# Designing a Minibinder for PncC

The target is the bacterial enzyme nicotinamide-nucleotide amidohydrolase PncC, which removes the amide group from nicotinamide mononucleotide. The binder is a 65-residue minibinder, numbered, like the target, along the chain shown.

Target sequence: MYPEWMWQKTKDEEMDLEERLVNALTKRKFTITTAESCTGGMIAGTLVNVAGASDVLSEGYITYSNEAKERLVGVDRETLKSYGAVSEQTAKEMAEGAARAAGAEVALSATGIAGPGGGTAEKPVGLVYIGCCVCGRTNVVKFQFKGSRMQNRVSTVEEALKLALKEIEDL

Starting binder sequence: GERELLMRVFGILAAKAEEVRRLYPDPREAFEAFEGEMKVPFFADRRAARALRRFLPYFKKMMLQ

Predicted starting complex, target first:
Amino acid sequence: MYPEWMWQKTKDEEMDLEERLVNALTKRKFTITTAESCTGGMIAGTLVNVAGASDVLSEGYITYSNEAKERLVGVDRETLKSYGAVSEQTAKEMAEGAARAAGAEVALSATGIAGPGGGTAEKPVGLVYIGCCVCGRTNVVKFQFKGSRMQNRVSTVEEALKLALKEIEDL
Amino acid sequence: GERELLMRVFGILAAKAEEVRRLYPDPREAFEAFEGEMKVPFFADRRAARALRRFLPYFKKMMLQ
């Protein structure tokens, strides 16, 4: 027997994160872009799930290599050399570079080590930096995820969408 | 339609909750494993993912007591 609450919506599930974000962007007449490494395009792909996403999202960048970070979104070679691809500094430059390249008010960046390999003692598997640039001001948040490769990529998408919502709603 | 989807998702979640509770004696670890594992199969399906989010508070309360 399935309980009665099963058929009732809660306030927390009224709307998907990506739908809330597209609505918030539309209201402010903002556009969004992405610079994605470990998520491989999943942030942009999740936004595309929303009807009307084309009004706020025209392009996103898959910057899976250091060369792509430099060429596509203008990450400084010295930043990559000094701090590595998985760093606060690189996440910041990825977001700011994507915003400039796309002419977007908002840019999300994600760079990290989804696993199972690729970690070190200093940068262990599950380490992810997520950047959000809003009208030229960038916030970067560091996460240490504990899941499988795919769990970490999904968690990164969720936290990126939450960060964009927070930064936009605080305006 | 929607009721059938909700029943199917709930059944999958209930089975997984039982499994992880046997594998992880610490309730917080069990819920973390449950949540992490259940996000992946539903990620590409907005309706299933929404159903998961509807049920997560129930499973969190039930598993953490």

The target site combines several surfaces. Near the start of the chain lie Tyr2, Pro3, Trp5, Met6 and Trp7, which are greasy or aromatic. Next comes an acidic stretch with Asp16, Glu18 and Glu19. Met42, Thr46 and Asn49 sit on one helix, and Met150, Gln151, Val154, Val157 and Glu158 on another, with Lys146 in a loop nearby.

Every structure and every binding effect described here is computed, not measured.

## Helix 1 and its partners

I'm planning to introduce Arg3 to His in helix 1 of the binder, with Lys39 to Arg and Val40 to Gln in helix 2. What happens to binding? It is predicted to decrease, so the starting sequence remains the parent sequence. Neither version has a modelled placement on the target that can be trusted, so there are no contacts to explain the result or to separate the three replacements.

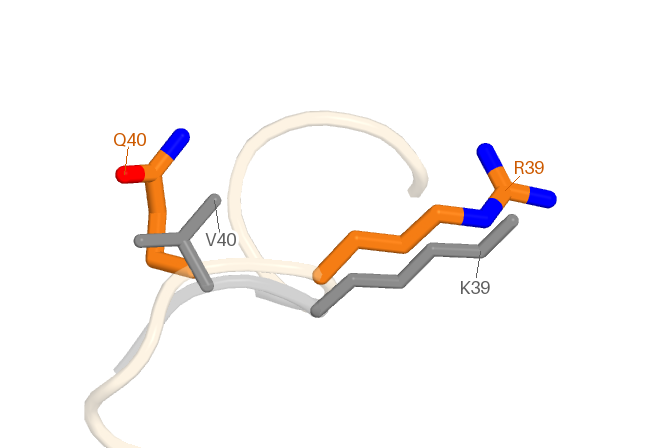
Close-up of Lys39 to Arg and Val40 to Gln, with the old binder laid onto the new pose; old side chains are gray, new ones orange and target residues blue, though none is close enough to be drawn. Dashes in these pictures mark polar contacts in a single prediction; the text follows the consensus of the predictions, so the two can differ.

Compare the Phe10 to Tyr mutant, changed in helix 1, with the parent sequence: which binds the target more tightly? The mutant, by prediction, and it becomes the new parent. Phe10 has no reliable placement to compare, but Tyr10 settles against the target's Tyr2, Pro3, Trp5 and Met6. Tyrosine keeps the aromatic ring and adds a polar hydroxyl, a mix that probably suits this partly greasy surface.

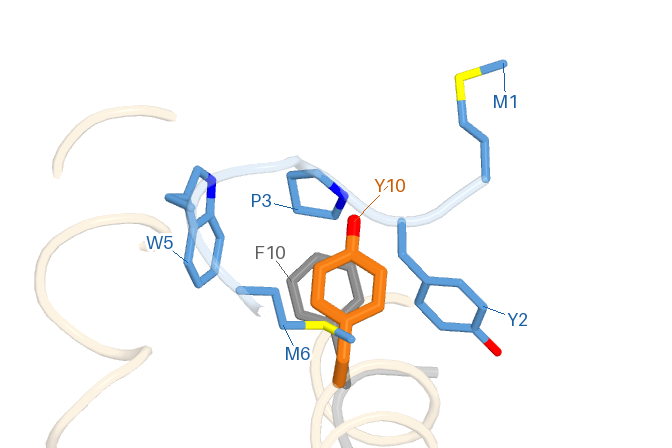
Close-up of Phe10 to Tyr, with the target's Met1, Tyr2, Pro3, Trp5 and Met6.

Judge the Phe55 to Met mutant, changed in helix 3: does binding to the target drop? No, it is predicted to hold steady, and the parent sequence stays. Phe55 lies against the target's Trp5 and Met6, and Met55 does the same. Both side chains are large and hydrophobic, which may be all this spot asks for.

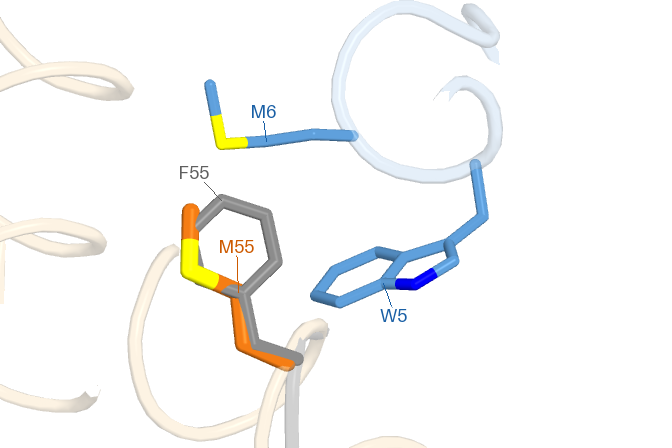
Close-up of Phe55 to Met, with the target's Trp5 and Met6.

## The acidic stretch and the loop at Phe43

I'm planning to introduce Arg46 to Ile, Arg53 to Tyr and Tyr58 to Leu, all in helix 3. What happens to binding? A large decrease is predicted, and the parent sequence is kept. In the parent, Arg46 and Arg53 both form salt bridges (pairings of opposite charge) with the target's Asp16, Arg46 also rests on Asn49, and Tyr58 covers Trp5. The mutant has no dependable placement. Losing two positive charges beside an acidic residue probably hurts, but the three replacements cannot be told apart.

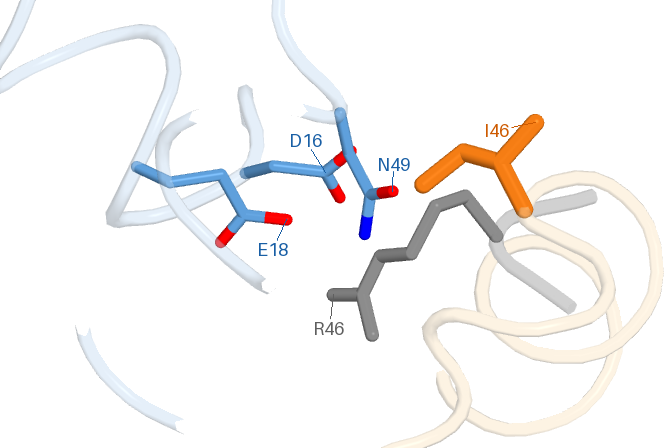
Close-up of Arg46 to Ile, with the mutant laid onto the earlier design's pose, near the target's Asp16, Glu18 and Asn49.

Compare the mutant carrying Phe43 to Asn, in the loop before helix 3, and Arg53 to His, in helix 3, with the parent sequence: which binds more tightly? The parent, by a wide predicted margin, so it stays. Phe43 nestles among the target's Met42, Val154 and Val157, while Arg53 pairs with Asp16. The mutant's placement is again unreliable. Small, polar asparagine seems a poor match for those hydrophobic neighbours, though histidine at 53 may share the blame.

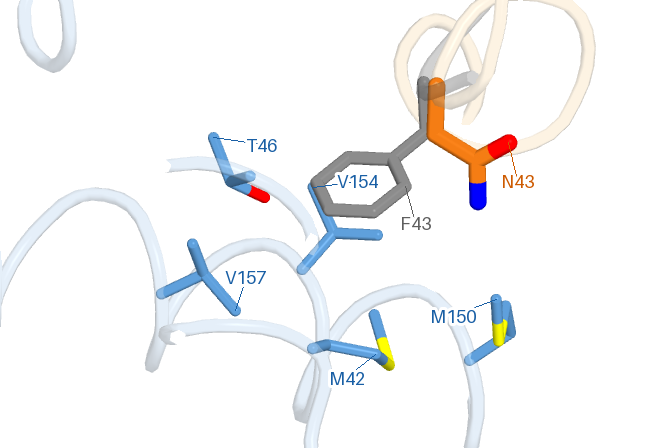
Close-up of Phe43 to Asn, with the mutant laid onto the earlier design's pose, near the target's Met42, Thr46, Met150, Val154 and Val157.

Judge the mutant with Ala49 to Lys and Phe55 to Leu, both in helix 3: does binding drop? No, it is predicted to climb, and both replacements carry forward. Ala49 has no lasting contact, whereas Lys49 forms a salt bridge with the target's Glu18. Leu55 still covers Trp5 and Met6. Elsewhere, Leu6 gains contact with Met6, Tyr10 loses Trp5, and Arg53 trades its salt bridge with Asp16 for a hydrogen bond to the backbone of Glu14. The new charge pair is a plausible source of the gain, but leucine's share is unknown.

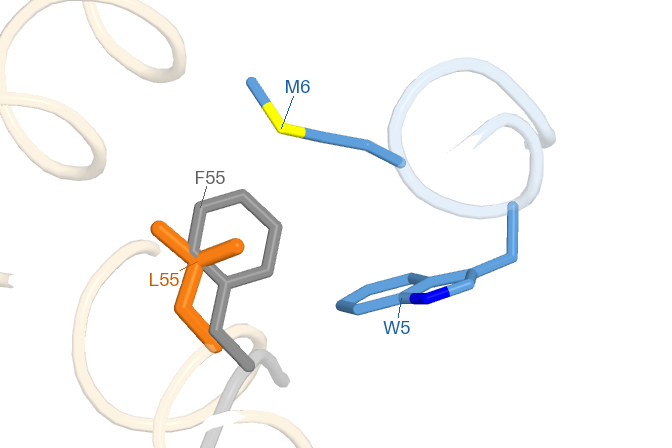
Close-up of Phe55 to Leu, with the target's Trp5 and Met6.

## Helix 2 and the outward-facing positions

I'm planning to introduce Arg28 to Glu in helix 2. What happens to binding? It is predicted to stay put, and the parent sequence is unchanged. Neither side chain has a lasting contact with the target, so even a reversal of charge appears to matter little here.

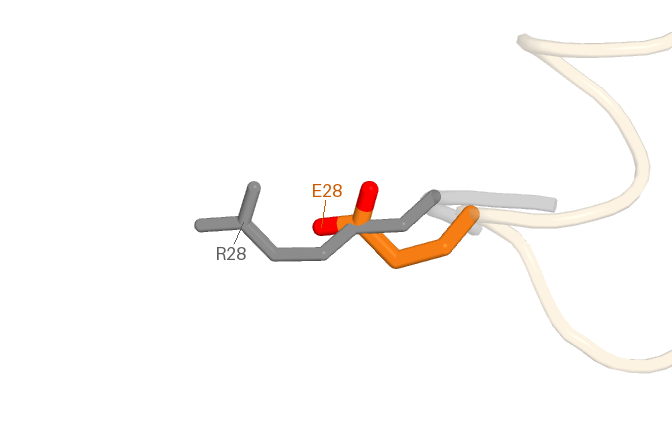
Close-up of Arg28 to Glu, with no target residue close enough to be drawn.

Compare the mutant with Glu37 to Asp and Lys39 to Arg, both in helix 2, with the parent sequence: which binds more tightly? The parent is predicted to, and it stays. Asp37 gains a hydrogen bond to the target's Gln151, which Glu37 only grazes. Arg39 keeps the salt bridge with Glu158 and adds a hydrogen bond to Ser155, but gives up lysine's packing against Val154 and Glu158. That lost packing may outweigh the new polar contacts, though the contacts alone do not settle it.

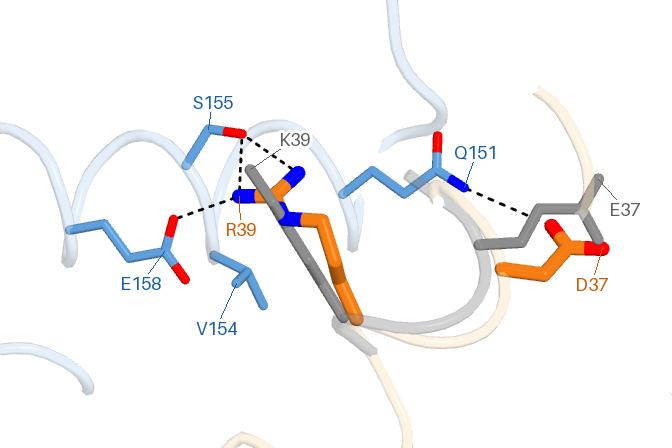
Close-up of Lys39 to Arg and Glu37 to Asp, with the target's Gln151, Val154, Ser155 and Glu158.

Judge the mutant with Ala14 to Gln in helix 1, plus Arg28 to Glu and Pro41 to Lys in helix 2: does binding drop? No, a climb is predicted, and all three replacements carry forward. None of these positions has a lasting contact before or after. Nearby, Val40 gains packing on the target's Val154, while Lys39 loses its own there and Gly36 loses a backbone hydrogen bond to Gln151. These mixed shifts do not explain the gain, and no single replacement can claim it.

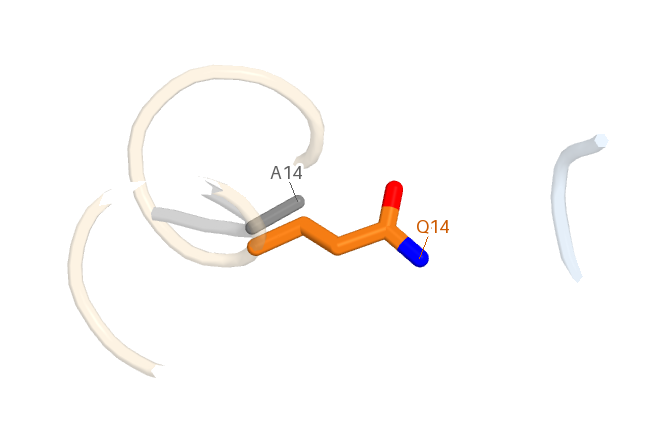
Close-up of Ala14 to Gln, with no target residue close enough to be drawn.

## Helix 3 across the acidic residues

I'm planning to introduce Glu32 to Arg in helix 2, with Lys49 to Tyr and Arg53 to Phe in helix 3. What happens to binding? A large decrease is predicted, so the parent sequence stays. Glu32 gives up its salt bridge with the target's Lys146, Lys49 its bridge with Glu18, and Arg53 its bridge with Glu14. Tyr49 only grazes Val154 and Glu158, while Phe53 rests on Glu158. Arg46 also loses its pairings with Asp16 and Glu19. The likely common thread is lost charge pairing, with the blame shared.

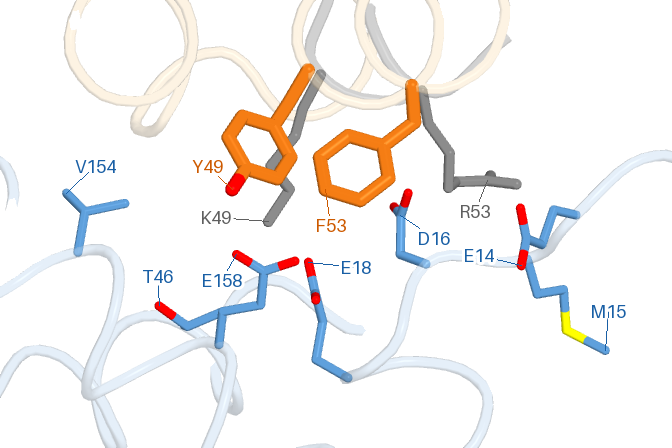
Close-up of Arg53 to Phe and Lys49 to Tyr, with the target's Glu14, Met15, Asp16, Glu18, Thr46, Val154 and Glu158.

Compare the mutant with Ala33 to Glu in helix 2, and Lys49 to Arg and Leu55 to Lys in helix 3, with the parent sequence: which binds more tightly? Neither; they are predicted to be about equal, and the parent stays. Residue 33 only grazes the target's Gln151 either way. Arg49 preserves the salt bridge with Glu18, as expected when one positive charge replaces another. Lys55 still covers Trp5 and Met6 and adds a hydrogen bond to Met6's backbone, while Arg54 loses its own bond there.

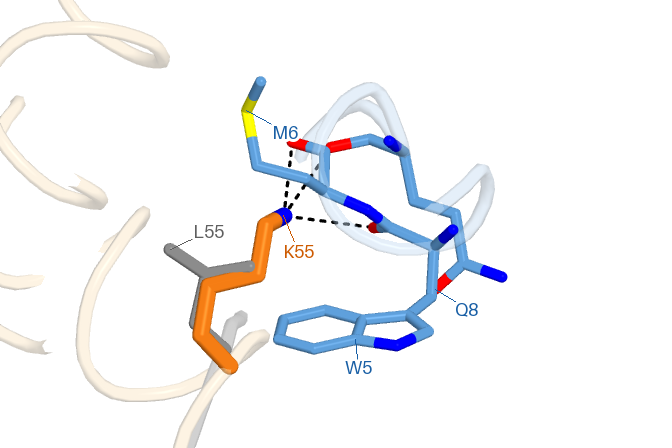
Close-up of Leu55 to Lys, with the target's Trp5, Met6 and Gln8.

Judge the mutant with Tyr10 to Phe in helix 1, and Lys49 to Ala and Leu55 to Phe in helix 3: does binding drop? Yes, it is predicted to, and the parent sequence stays. Phe10 keeps contact with the target's Tyr2, Pro3 and Met6 but loses Trp5. Ala49 cannot pair with Glu18, and Phe55 covers the same two residues as Leu55. Arg53 gains a salt bridge with Asp16, evidently without making up the loss. The missing charge at 49 may contribute, but the replacements are not separated.

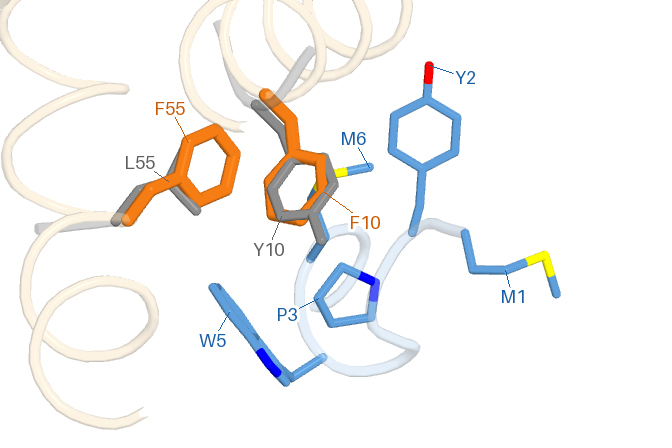
Close-up of Tyr10 to Phe and Leu55 to Phe, with the target's Met1, Tyr2, Pro3, Trp5 and Met6.

I'm planning to introduce Lys39 to Phe in helix 2 and Arg53 to Asp in helix 3. What happens to binding? It is predicted to fall sharply, and the parent sequence stays. Lys39 pairs with the target's Glu158 and Arg53 with Glu14, but the mutant has no trustworthy placement. One replacement removes a positive charge and the other reverses one, so repulsion from the acidic surface is a reasonable suspicion.

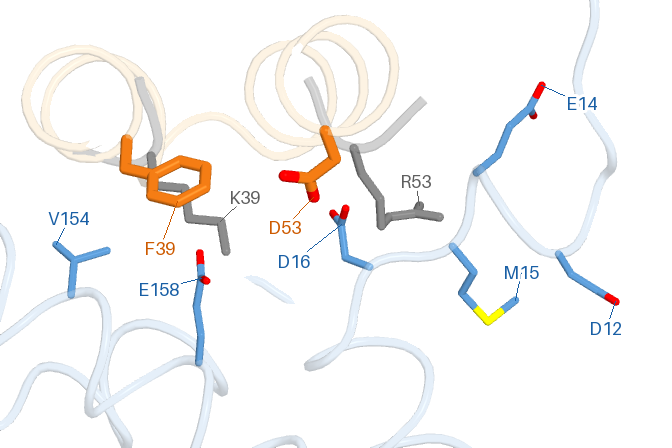
Close-up of Arg53 to Asp and Lys39 to Phe, with the target's Asp12, Glu14, Met15, Asp16, Val154 and Glu158.

## Helix 2, the loop and helix 3 together

Compare the mutant with Lys39 to Asn in helix 2 and Tyr58 to Val in helix 3 with the parent sequence: which binds more tightly? The parent, according to the prediction, and it stays. Asn39 loses the salt bridge with the target's Glu158 and merely grazes Val154. Val58 still rests on Trp5, as Tyr58 does. The contacts therefore point towards the lost charge at 39, without proving it.

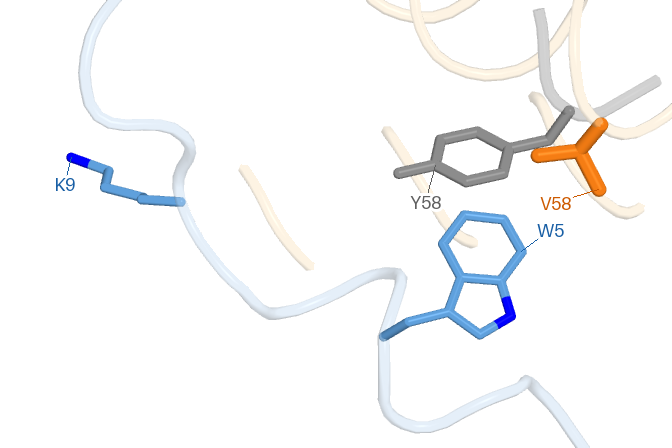
Close-up of Tyr58 to Val, with the target's Trp5 and Lys9.

Judge the mutant with Val40 to Ala in helix 2, Phe43 to Leu in the loop, and Arg54 to Glu in helix 3: does binding drop? Yes, a large drop is predicted, and the parent sequence stays. Val40 packs against the target's Met150, Gln151 and Val154, Phe43 against Met42, Val154 and Val157, and Arg54 hydrogen-bonds to Met6's backbone. No reliable placement remains. Two hydrophobic side chains shrink and one charge flips, so any of the three could be responsible.

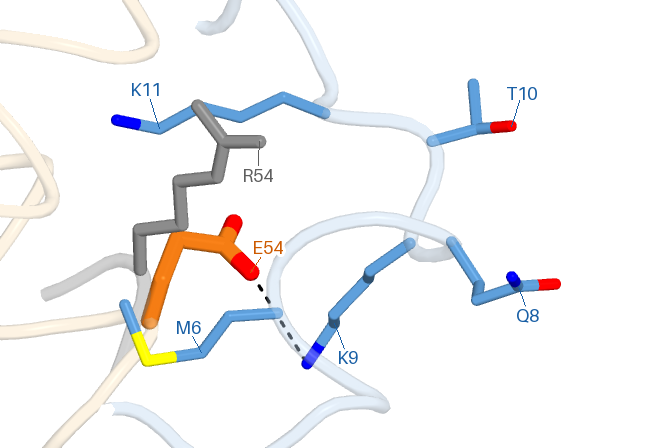
Close-up of Arg54 to Glu, with the target's Met6, Gln8, Lys9, Thr10 and Lys11.

I'm planning to introduce Phe43 to Leu by itself in the loop. What happens to binding? A large decrease is predicted, and the parent sequence stays. Leu43 still touches the target's Val154 but loses Met42 and Val157, and Val40 lets go of Val154. Arg53 gains a hydrogen bond to Glu13's backbone, which does not rescue the design. Leucine is hydrophobic too, so the spot probably needs phenylalanine's larger, aromatic side chain.

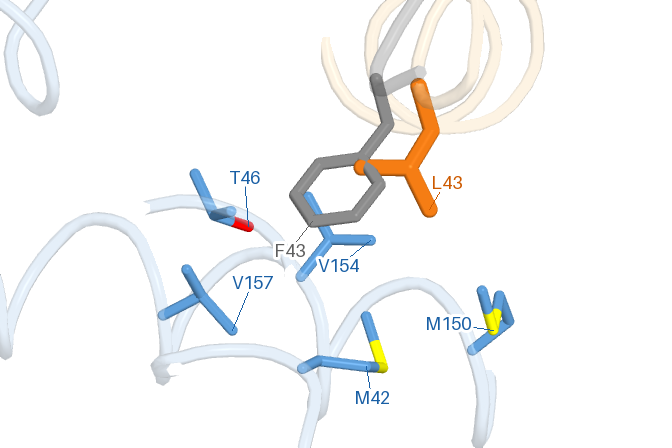
Close-up of Phe43 to Leu, with the target's Met42, Thr46, Met150, Val154 and Val157.

## Helix 1 again, with helices 2 and 3

Compare the mutant with Tyr10 to Lys in helix 1 and Gly36 to Ser in helix 2 with the parent sequence: which binds more tightly? The parent is predicted to, and it stays. Lys10 keeps only the target's Tyr2, losing Pro3, Trp5 and Met6, and Arg3 loses Trp7. Ser36 gains packing on Gln151. Lysine lacks an aromatic ring, which probably costs contact here, though serine's effect is not isolated.

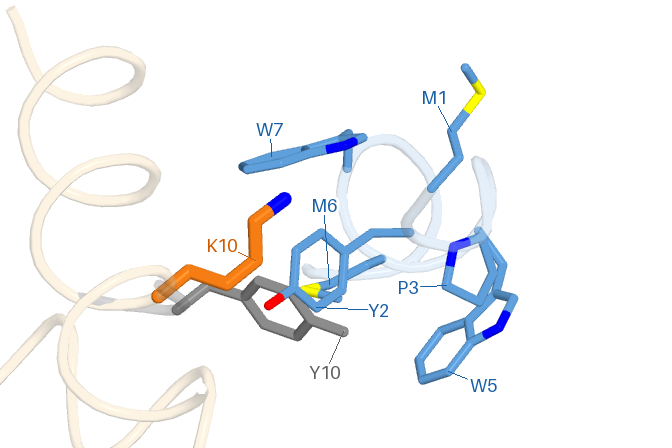
Close-up of Tyr10 to Lys, with the target's Met1, Tyr2, Pro3, Trp5, Met6 and Trp7.

Judge the mutant with the binder's own Glu18 to Ala in helix 1 and Arg53 to Tyr in helix 3: does binding drop? No, it is predicted to climb, and both replacements carry forward. Residue 18 has no lasting contact either way. Arg53 gives up its pairing with the target's Glu14, while Tyr53 packs on Glu158 and hydrogen-bonds to it. Tyrosine's ring and hydroxyl may both be useful here, but alanine's contribution remains open.

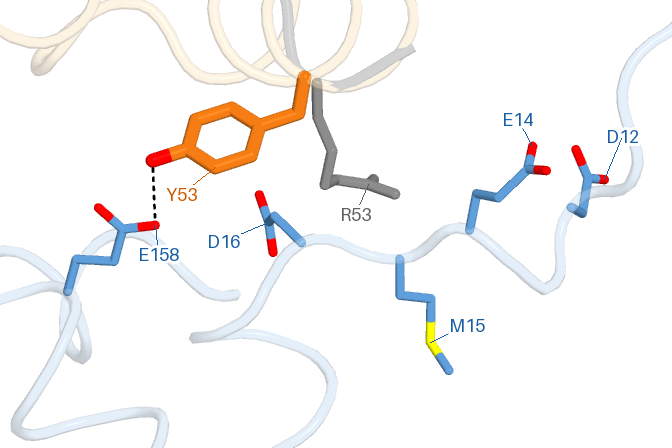
Close-up of Arg53 to Tyr, with the target's Asp12, Glu14, Met15, Asp16 and Glu158.

I'm planning to introduce Arg3 to Phe in helix 1 and Lys49 to Tyr in helix 3. What happens to binding? It is predicted to decrease greatly, so the parent sequence stays. Phe3 still packs on the target's Trp7, as Arg3 does. Tyr49 loses the salt bridge with Glu18 and only grazes Val154 and Glu158. Tyr10, Val40 and Arg46 also lose contacts. The missing charge at 49 is the more visible suspect, but the pair is untested separately.

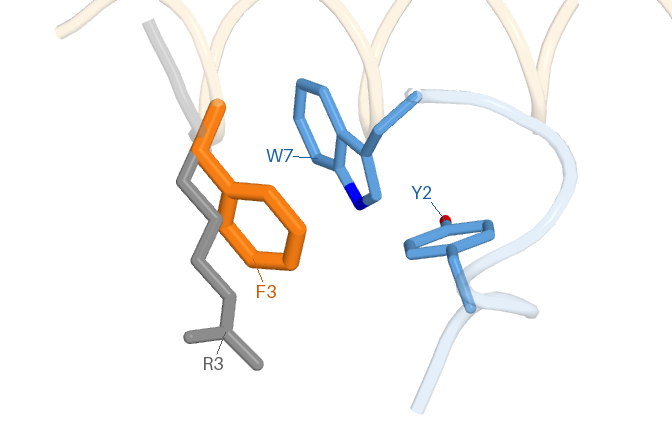
Close-up of Arg3 to Phe, with the target's Tyr2 and Trp7.

## What this target wants from a binder

The best design overall is the one that gained Ala18 and Tyr53. It differs from the start at eight positions and is predicted to bind far better.

Final binder sequence: GERELLMRVYGILQAKAAEVRRLYPDPEEAFEAFEGEMKVKFFADRRAKRALYRLLPYFKKMMLQ

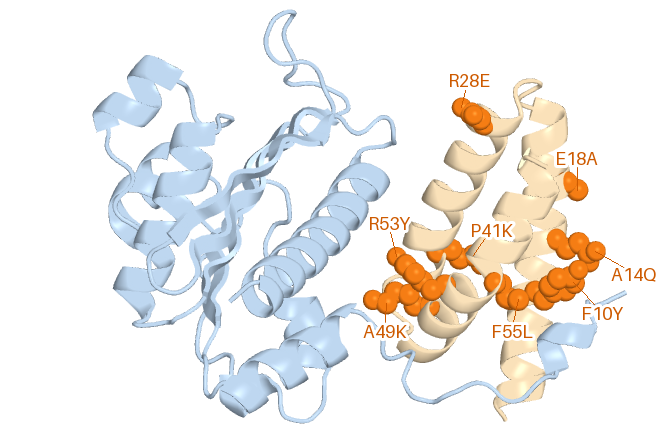
The whole final complex, with the target pale blue, the binder pale orange, and the side chains that differ from the start shown as orange spheres.

The predictions favor a binder that joins greasy contacts to well-placed charges. The clearest lesson is Phe43, set among the target's Met42, Val154 and Val157: leucine alone costs a great deal there, and asparagine fails in company. Beside it, Val40 is best left as it is, since glutamine and alanine appear only in weaker mutants.

Against the target's first residues, position 10 favors tyrosine. Position 55 is more forgiving: phenylalanine and methionine look equivalent, leucine serves well, and even lysine is tolerated in combination. Tyr58 is worth keeping over Trp5, though its replacements were never tested alone.

Facing the acidic residues, keep Arg46 and a positive charge at 49, where lysine and arginine both pair with Glu18; tyrosine and alanine there accompany losses. Lys39 suits Glu158, and even arginine in its place appears only in weaker mutants. Glu32 suits Lys146, and Arg54 is best not reversed to glutamate. Position 53 depends on context: tyrosine accompanies a gain in the final design but a large loss when Arg46 and Tyr58 also change.

Avoid shrinking Phe43, stripping positive charge from the acidic side, or changing several contact residues at once. Positions without target contact, such as 28, allow more freedom, and changes there can accompany gains that the contacts do not explain.